# Minibinder variants against a DUF3224 domain-containing protein

The binder covered a strand of the target, a DUF3224 domain-containing protein, and a neighboring patch of aromatic side chains bordered by loops. All structures and binding outcomes here were predicted by computer, and none was measured.

Target sequence: MTTHAKGTLDVTDWVESLIAETDGQAKQATAHSQAAFSGDLEGNGRSDWLLTYPADGPAHFVGTQRFEGKVAGRAGSFVLHVRGTFDGAGAHVTWDVVPGSASGELAGLTGSGGYENADYTLDFSLA

Starting minibinder, 65 residues: MRKRFDLPDEELTVPEMWRRVPEVMREAPVRYTPVLKKLSEDAYRLQVFDEDGEEVGIAIYYVRR

The binder's second strand paired with the target through backbone hydrogen bonds: P34 with target E16, L36 with target W14, and K38 with target T12. On the binder's first helix, W18 lay against target V11 and W14, and P22 against target Y53 and F86. A loop joined this helix to the strand. Each variant was compared with the parent sequence, the best design up to that point.

## The connecting loop and its flanks

With V30R and K38Y, predicted engagement of the target waned. Binder V30 had rested on target L18 and E21, while K38 had formed a salt bridge with target D10. The variant could not be placed reliably, so its contacts were unknown. Tyrosine cannot supply lysine's charge, a plausible cost, although either replacement could have been responsible.

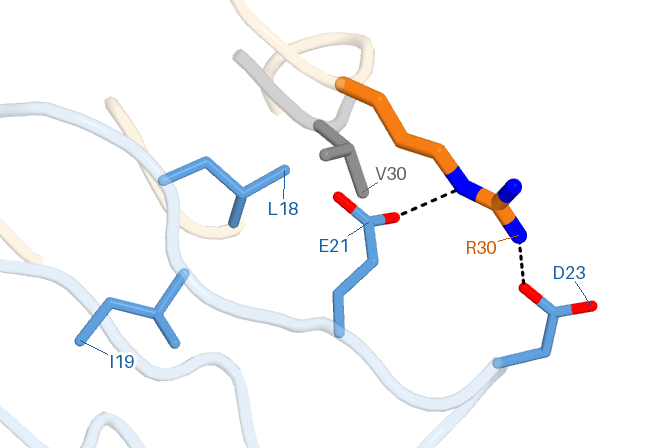
V30R near target L18, I19 and E21, with the old side chain gray, the new one orange and target residues blue. These views use one predicted model apiece and draw its polar contacts as dashes; the text counts only contacts that most of the models share.

A28M with L36P was expected to weaken the complex. The backbone of binder A28 had hydrogen-bonded to target K27, and that of L36 to target W14. No dependable binding geometry emerged. Proline lacks the amide hydrogen used in strand pairing, which made L36P a reasonable but unproven suspect.

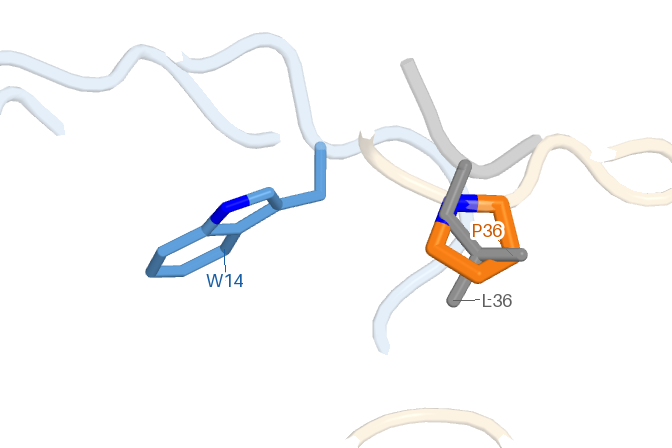
L36P beside target W14, with the variant laid onto the parent's pose.

The pair A28W and P29F amounted to a predicted setback. Binder A28 had sat by target K27, and P29 had only grazed target L18. The new arrangement was uncertain, but adding two bulky rings while removing proline's constraint may have distorted the loop.

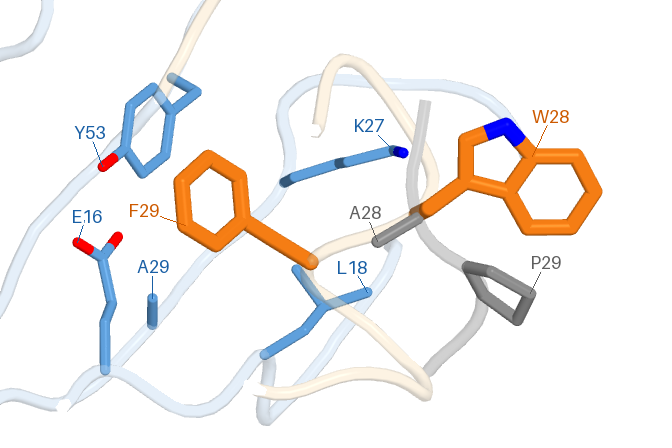
A28W and P29F laid onto the parent's pose, near target L18, K27 and Y53.

Compared with the parent sequence, the binder carrying M25I and E27N showed a gain in computed affinity. Binder I25 kept methionine's contacts with target E16, Y53 and K27 but no longer reached target L18. Binder position 27 only brushed target K27, before and after. These contacts did not explain the gain. Both replacements were carried forward.

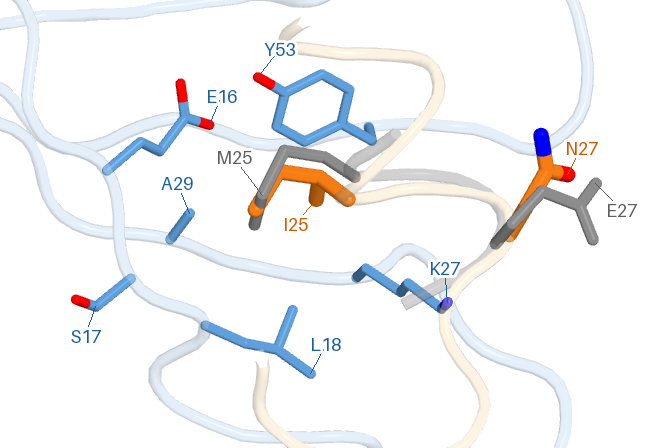
M25I and E27N with target E16, L18, K27 and Y53.

## The helix face and the paired strand

The variant with R19E and V21N was modelled to bind far less tightly than the parent sequence. Binder R19 had lain against target F86 and hydrogen-bonded to the backbone of target G88, while V21 had covered target W14. The variant's placement was unresolved. Charge reversal, or a polar amide facing tryptophan, could have accounted for the loss.

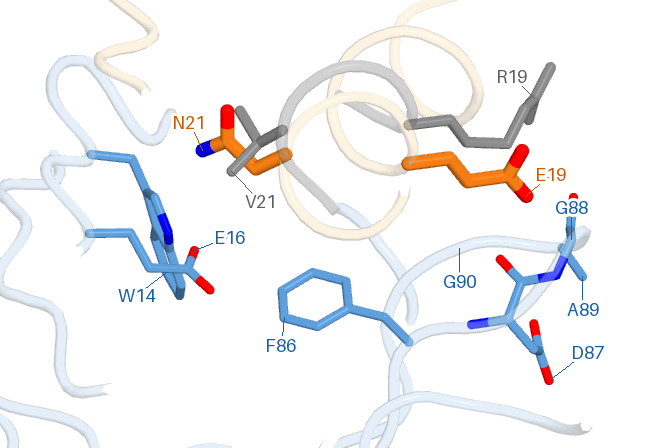
R19E and V21N near target W14, F86 and G88.

With T33E and K37T introduced, predicted affinity fell sharply. Binder T33 had made only light contact with target V15, E16 and S17, as had K37 with target T12 and D13. No trustworthy structure resulted. Both replacements made the strand more negative beside acidic target residues, suggesting electrostatic repulsion.

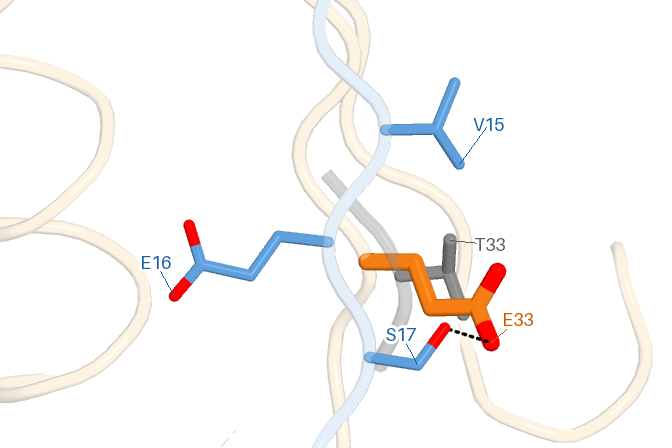
T33E opposite target V15, E16 and S17.

Modelled engagement by the V35L and K37L variant weakened. Binder V35 had packed against target V15, and K37 had been near target D13; their successors could not be positioned with confidence. The loss might have reflected giving up a strand-favoring branched residue, a positive charge, or both.

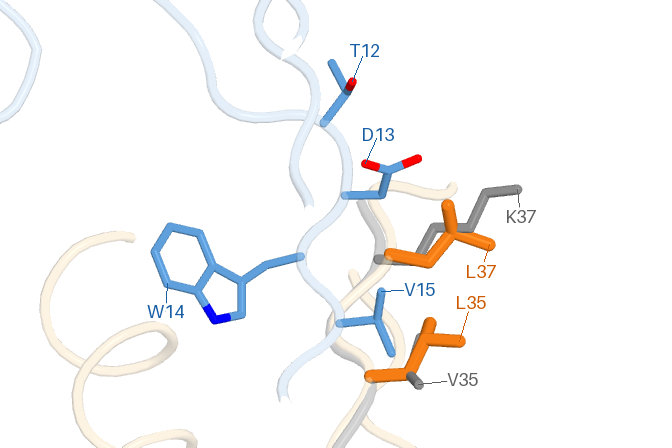
V35L and K37L along target T12, D13, W14 and V15.

E23R with I25M was expected to weaken the complex greatly. Binder E23 had made no lasting target contact, whereas I25 had touched target E16 and Y53. With no reliable pose, contacts offered no explanation. Methionine had been accommodated in the starting design, which cast some suspicion on E23R without isolating it.

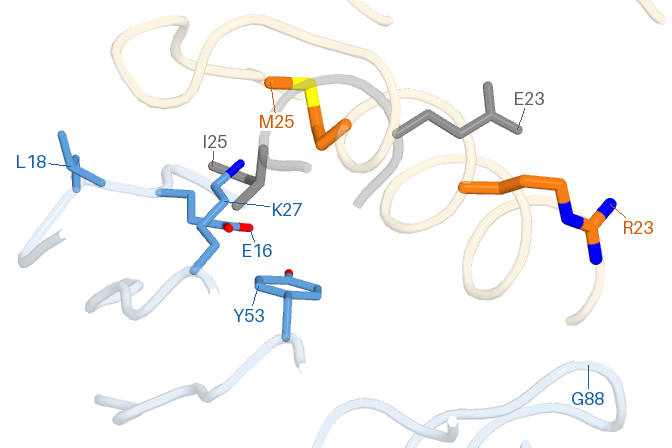
E23R and I25M with target E16, L18, Y53 and G88.

T33I with K38R was a large predicted setback. Binder T33 had been peripheral, but K38 had both bridged to target D10 and paired with the backbone of target T12. The variant had no well-defined binding mode. Arginine kept the charge, so its bulkier end may have fitted poorly, or isoleucine may have been unsuitable beside polar target S17.

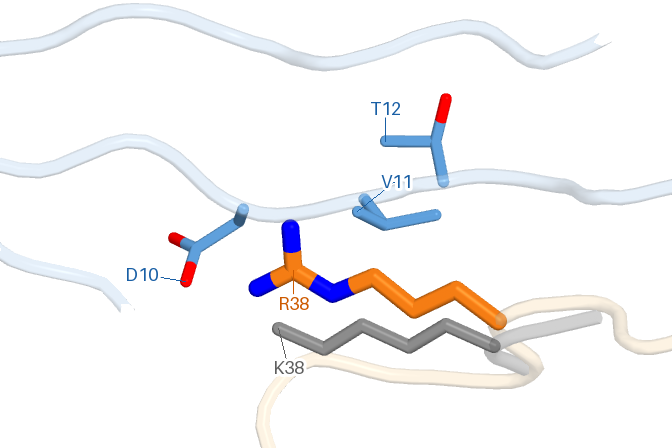
K38R beside target D10, V11 and T12.

Relative to the parent sequence, the binder carrying R19G and P22Y showed a large gain in predicted affinity. Binder Y22 retained proline's contacts with target Y53 and F86, extended to target D87 and G88, and hydrogen-bonded to the backbone of target A59. Binder G19 surrendered arginine's packing and hydrogen bond. Elsewhere, binder V30 settled against target I19, A20 and E21, while binder V21 and R31 lost contacts. The tyrosine ring probably filled the aromatic patch better, perhaps with glycine making room, though their effects were not separated. Both replacements were kept.

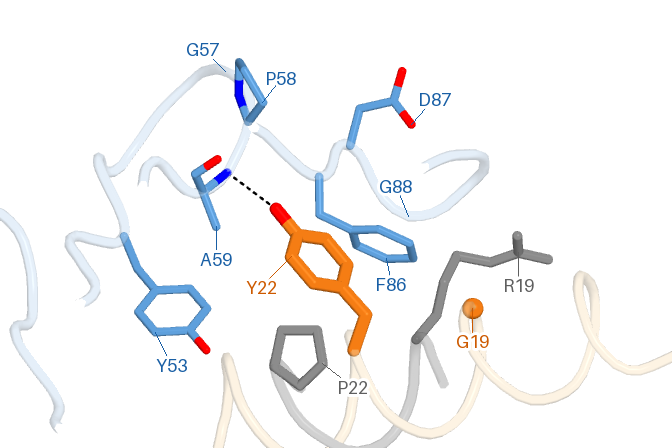
R19G and P22Y among target Y53, A59, F86, D87 and G88.

The P34A variant was computed to bind more tightly than the parent sequence. Alanine preserved the backbone hydrogen bond with target E16 but lost proline's packing there. Binder R31 regained contact with target L18 and I19, and binder Y32 hydrogen-bonded to target E16, while V30 lost its recent contacts. Removing proline may have let the strand pair more regularly. This lone replacement joined the parent sequence.

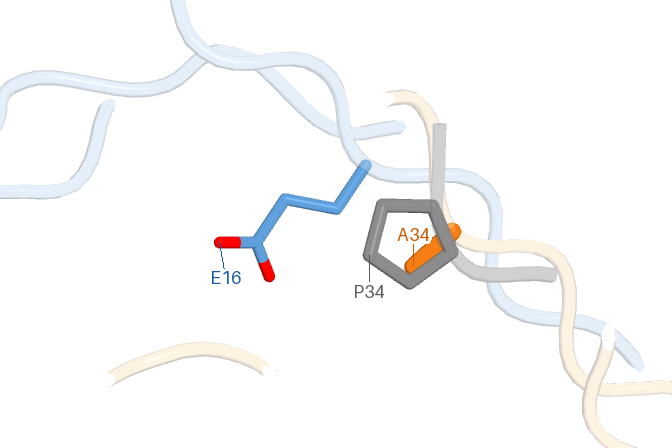
P34A opposite target E16.

With I25M and R31G introduced, expected affinity rose. Binder M25 stretched across target E16, S17, L18 and Y53, though the backbone bond to target K27 disappeared. Binder G31 traded arginine's contacts for backbone pairing with target L18. Binder Y22 gained a hydrogen bond to target G57, while Y32 lost contacts with target E16 and S17. Since I25M had also appeared in a much poorer variant, better strand pairing through glycine was an attractive but unconfirmed explanation. Both replacements were retained.

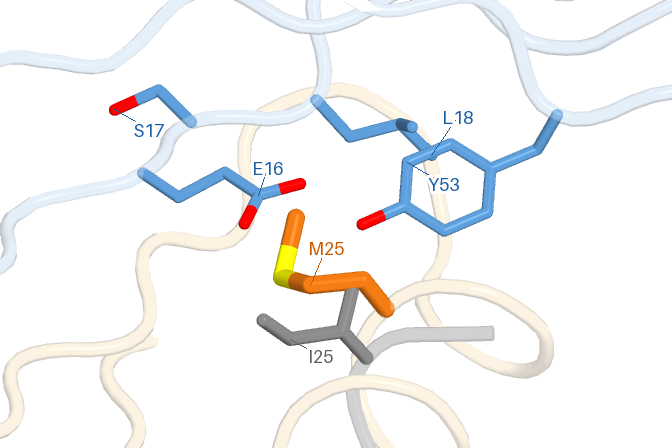
I25M against target E16, S17, L18 and Y53.

## Around the target's aromatic residues

With W18F and Y22R, predicted engagement persisted essentially unchanged. Binder F18 covered target V11, W14 and F86, as tryptophan had. Binder R22 lost tyrosine's contacts with target G57, A59 and G88, but stayed against target Y53 and F86, adding a hydrogen bond to the former and a salt bridge with target E16. These exchanges may have balanced. The parent sequence stayed as it was.

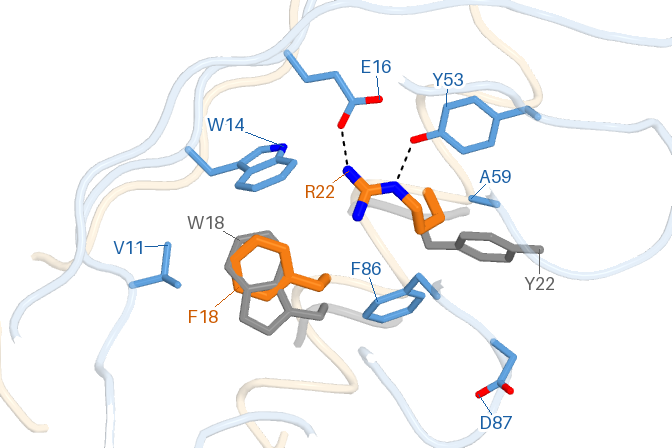
W18F and Y22R with target V11, W14, E16, Y53 and F86.

L36I was expected to leave the complex about as stable as before. Both residues paired with target W14 through the backbone, which probably explained the tolerance. New contacts from binder P15 to target N117 and from M25 to target K27 brought no evident benefit, and leucine was kept.

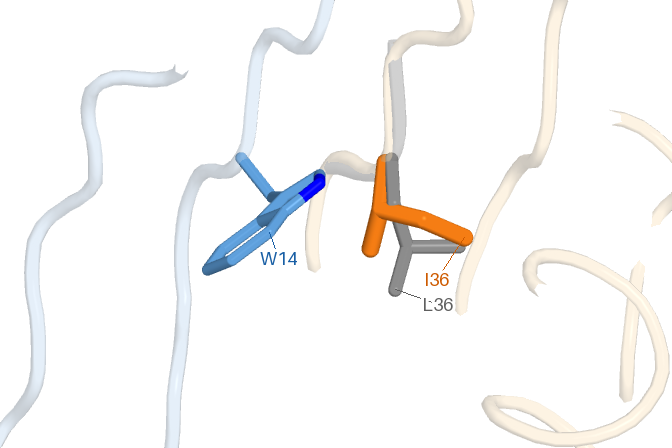
L36I beside target W14.

## The helix end and adjoining loop

R26I with P29I was a neutral change in the predictions. Binder I26 kept the packing against target Y53 and the backbone bond to target K27, but lost arginine's hydrogen bonds to target P54, A55 and G57. Binder I29, like proline, only skimmed the surface. The lost bonds seemed either inexpensive or compensated. Neither replacement was adopted.

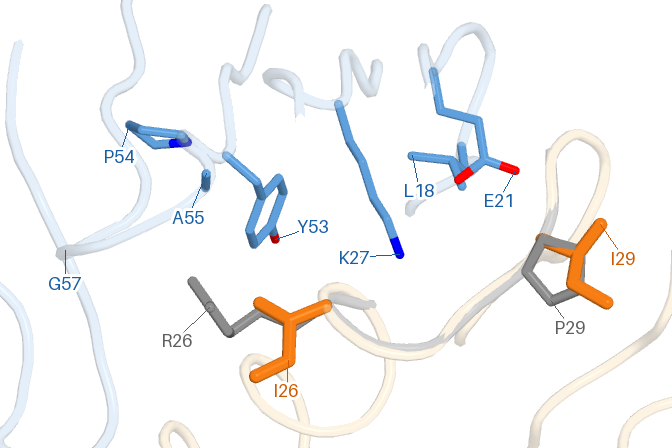
R26I and P29I near target L18, K27, Y53, P54, A55 and G57.

The variant with P29I and V30M was modelled to bind about as tightly as the parent sequence. Binder I29 again stayed marginal. Binder M30 lay against target I19 and A20 as valine had, with a backbone hydrogen bond to target E21 in place of packing. The longer side chain apparently added little, and the variant was not kept.

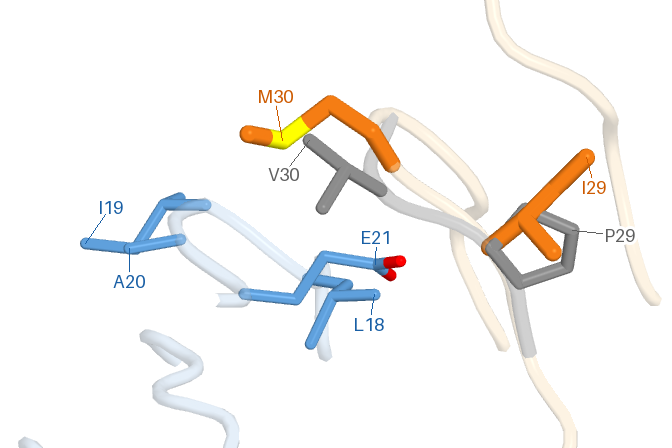
P29I and V30M near target L18, I19, A20 and E21.

## The whole interface

The best design carried R19G, P22Y, E27N, R31G and P34A. It ranked far above the start in predicted binding and had a well-defined modelled interface.

Final sequence: MRKRFDLPDEELTVPEMWGRVYEVMRNAPVGYTAVLKKLSEDAYRLQVFDEDGEEVGIAIYYVRR

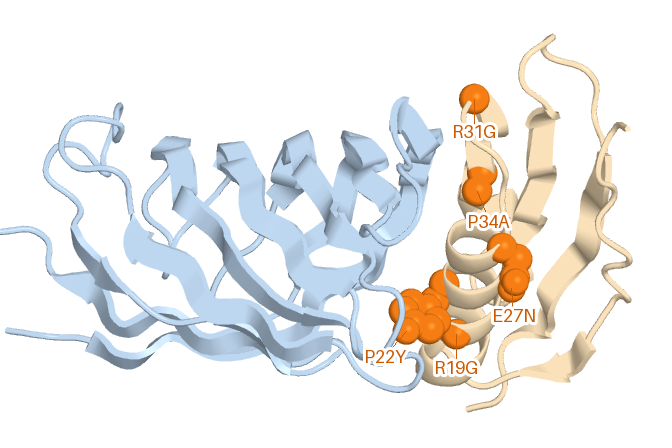
The final complex, with the target pale blue, the binder pale orange and side chains that differ from the start shown as orange spheres.

The predictions favored a binder strand, positions 31 to 38, paired with the target backbone from L18 to T12. Alanine suited binder position 34 better than proline, glycine fitted at 31, and leucine or isoleucine served at 36. The best design kept T33, V35, K37 and K38, facing target S17, V15, D13 and D10 respectively.

On the binder helix, the predictions favored an aromatic residue at 18, a hydrophobic one at 25, and a large side chain at 22 spanning target Y53 and F86, accompanied by glycine at 19. Binder positions 26, 29 and 30 tolerated aliphatic replacements. Features to avoid, all inferred from paired replacements, were proline within the binder strand, added negative charge or lost lysines along it, bulky aromatics in the loop, and a polar residue at binder position 21 near target W14.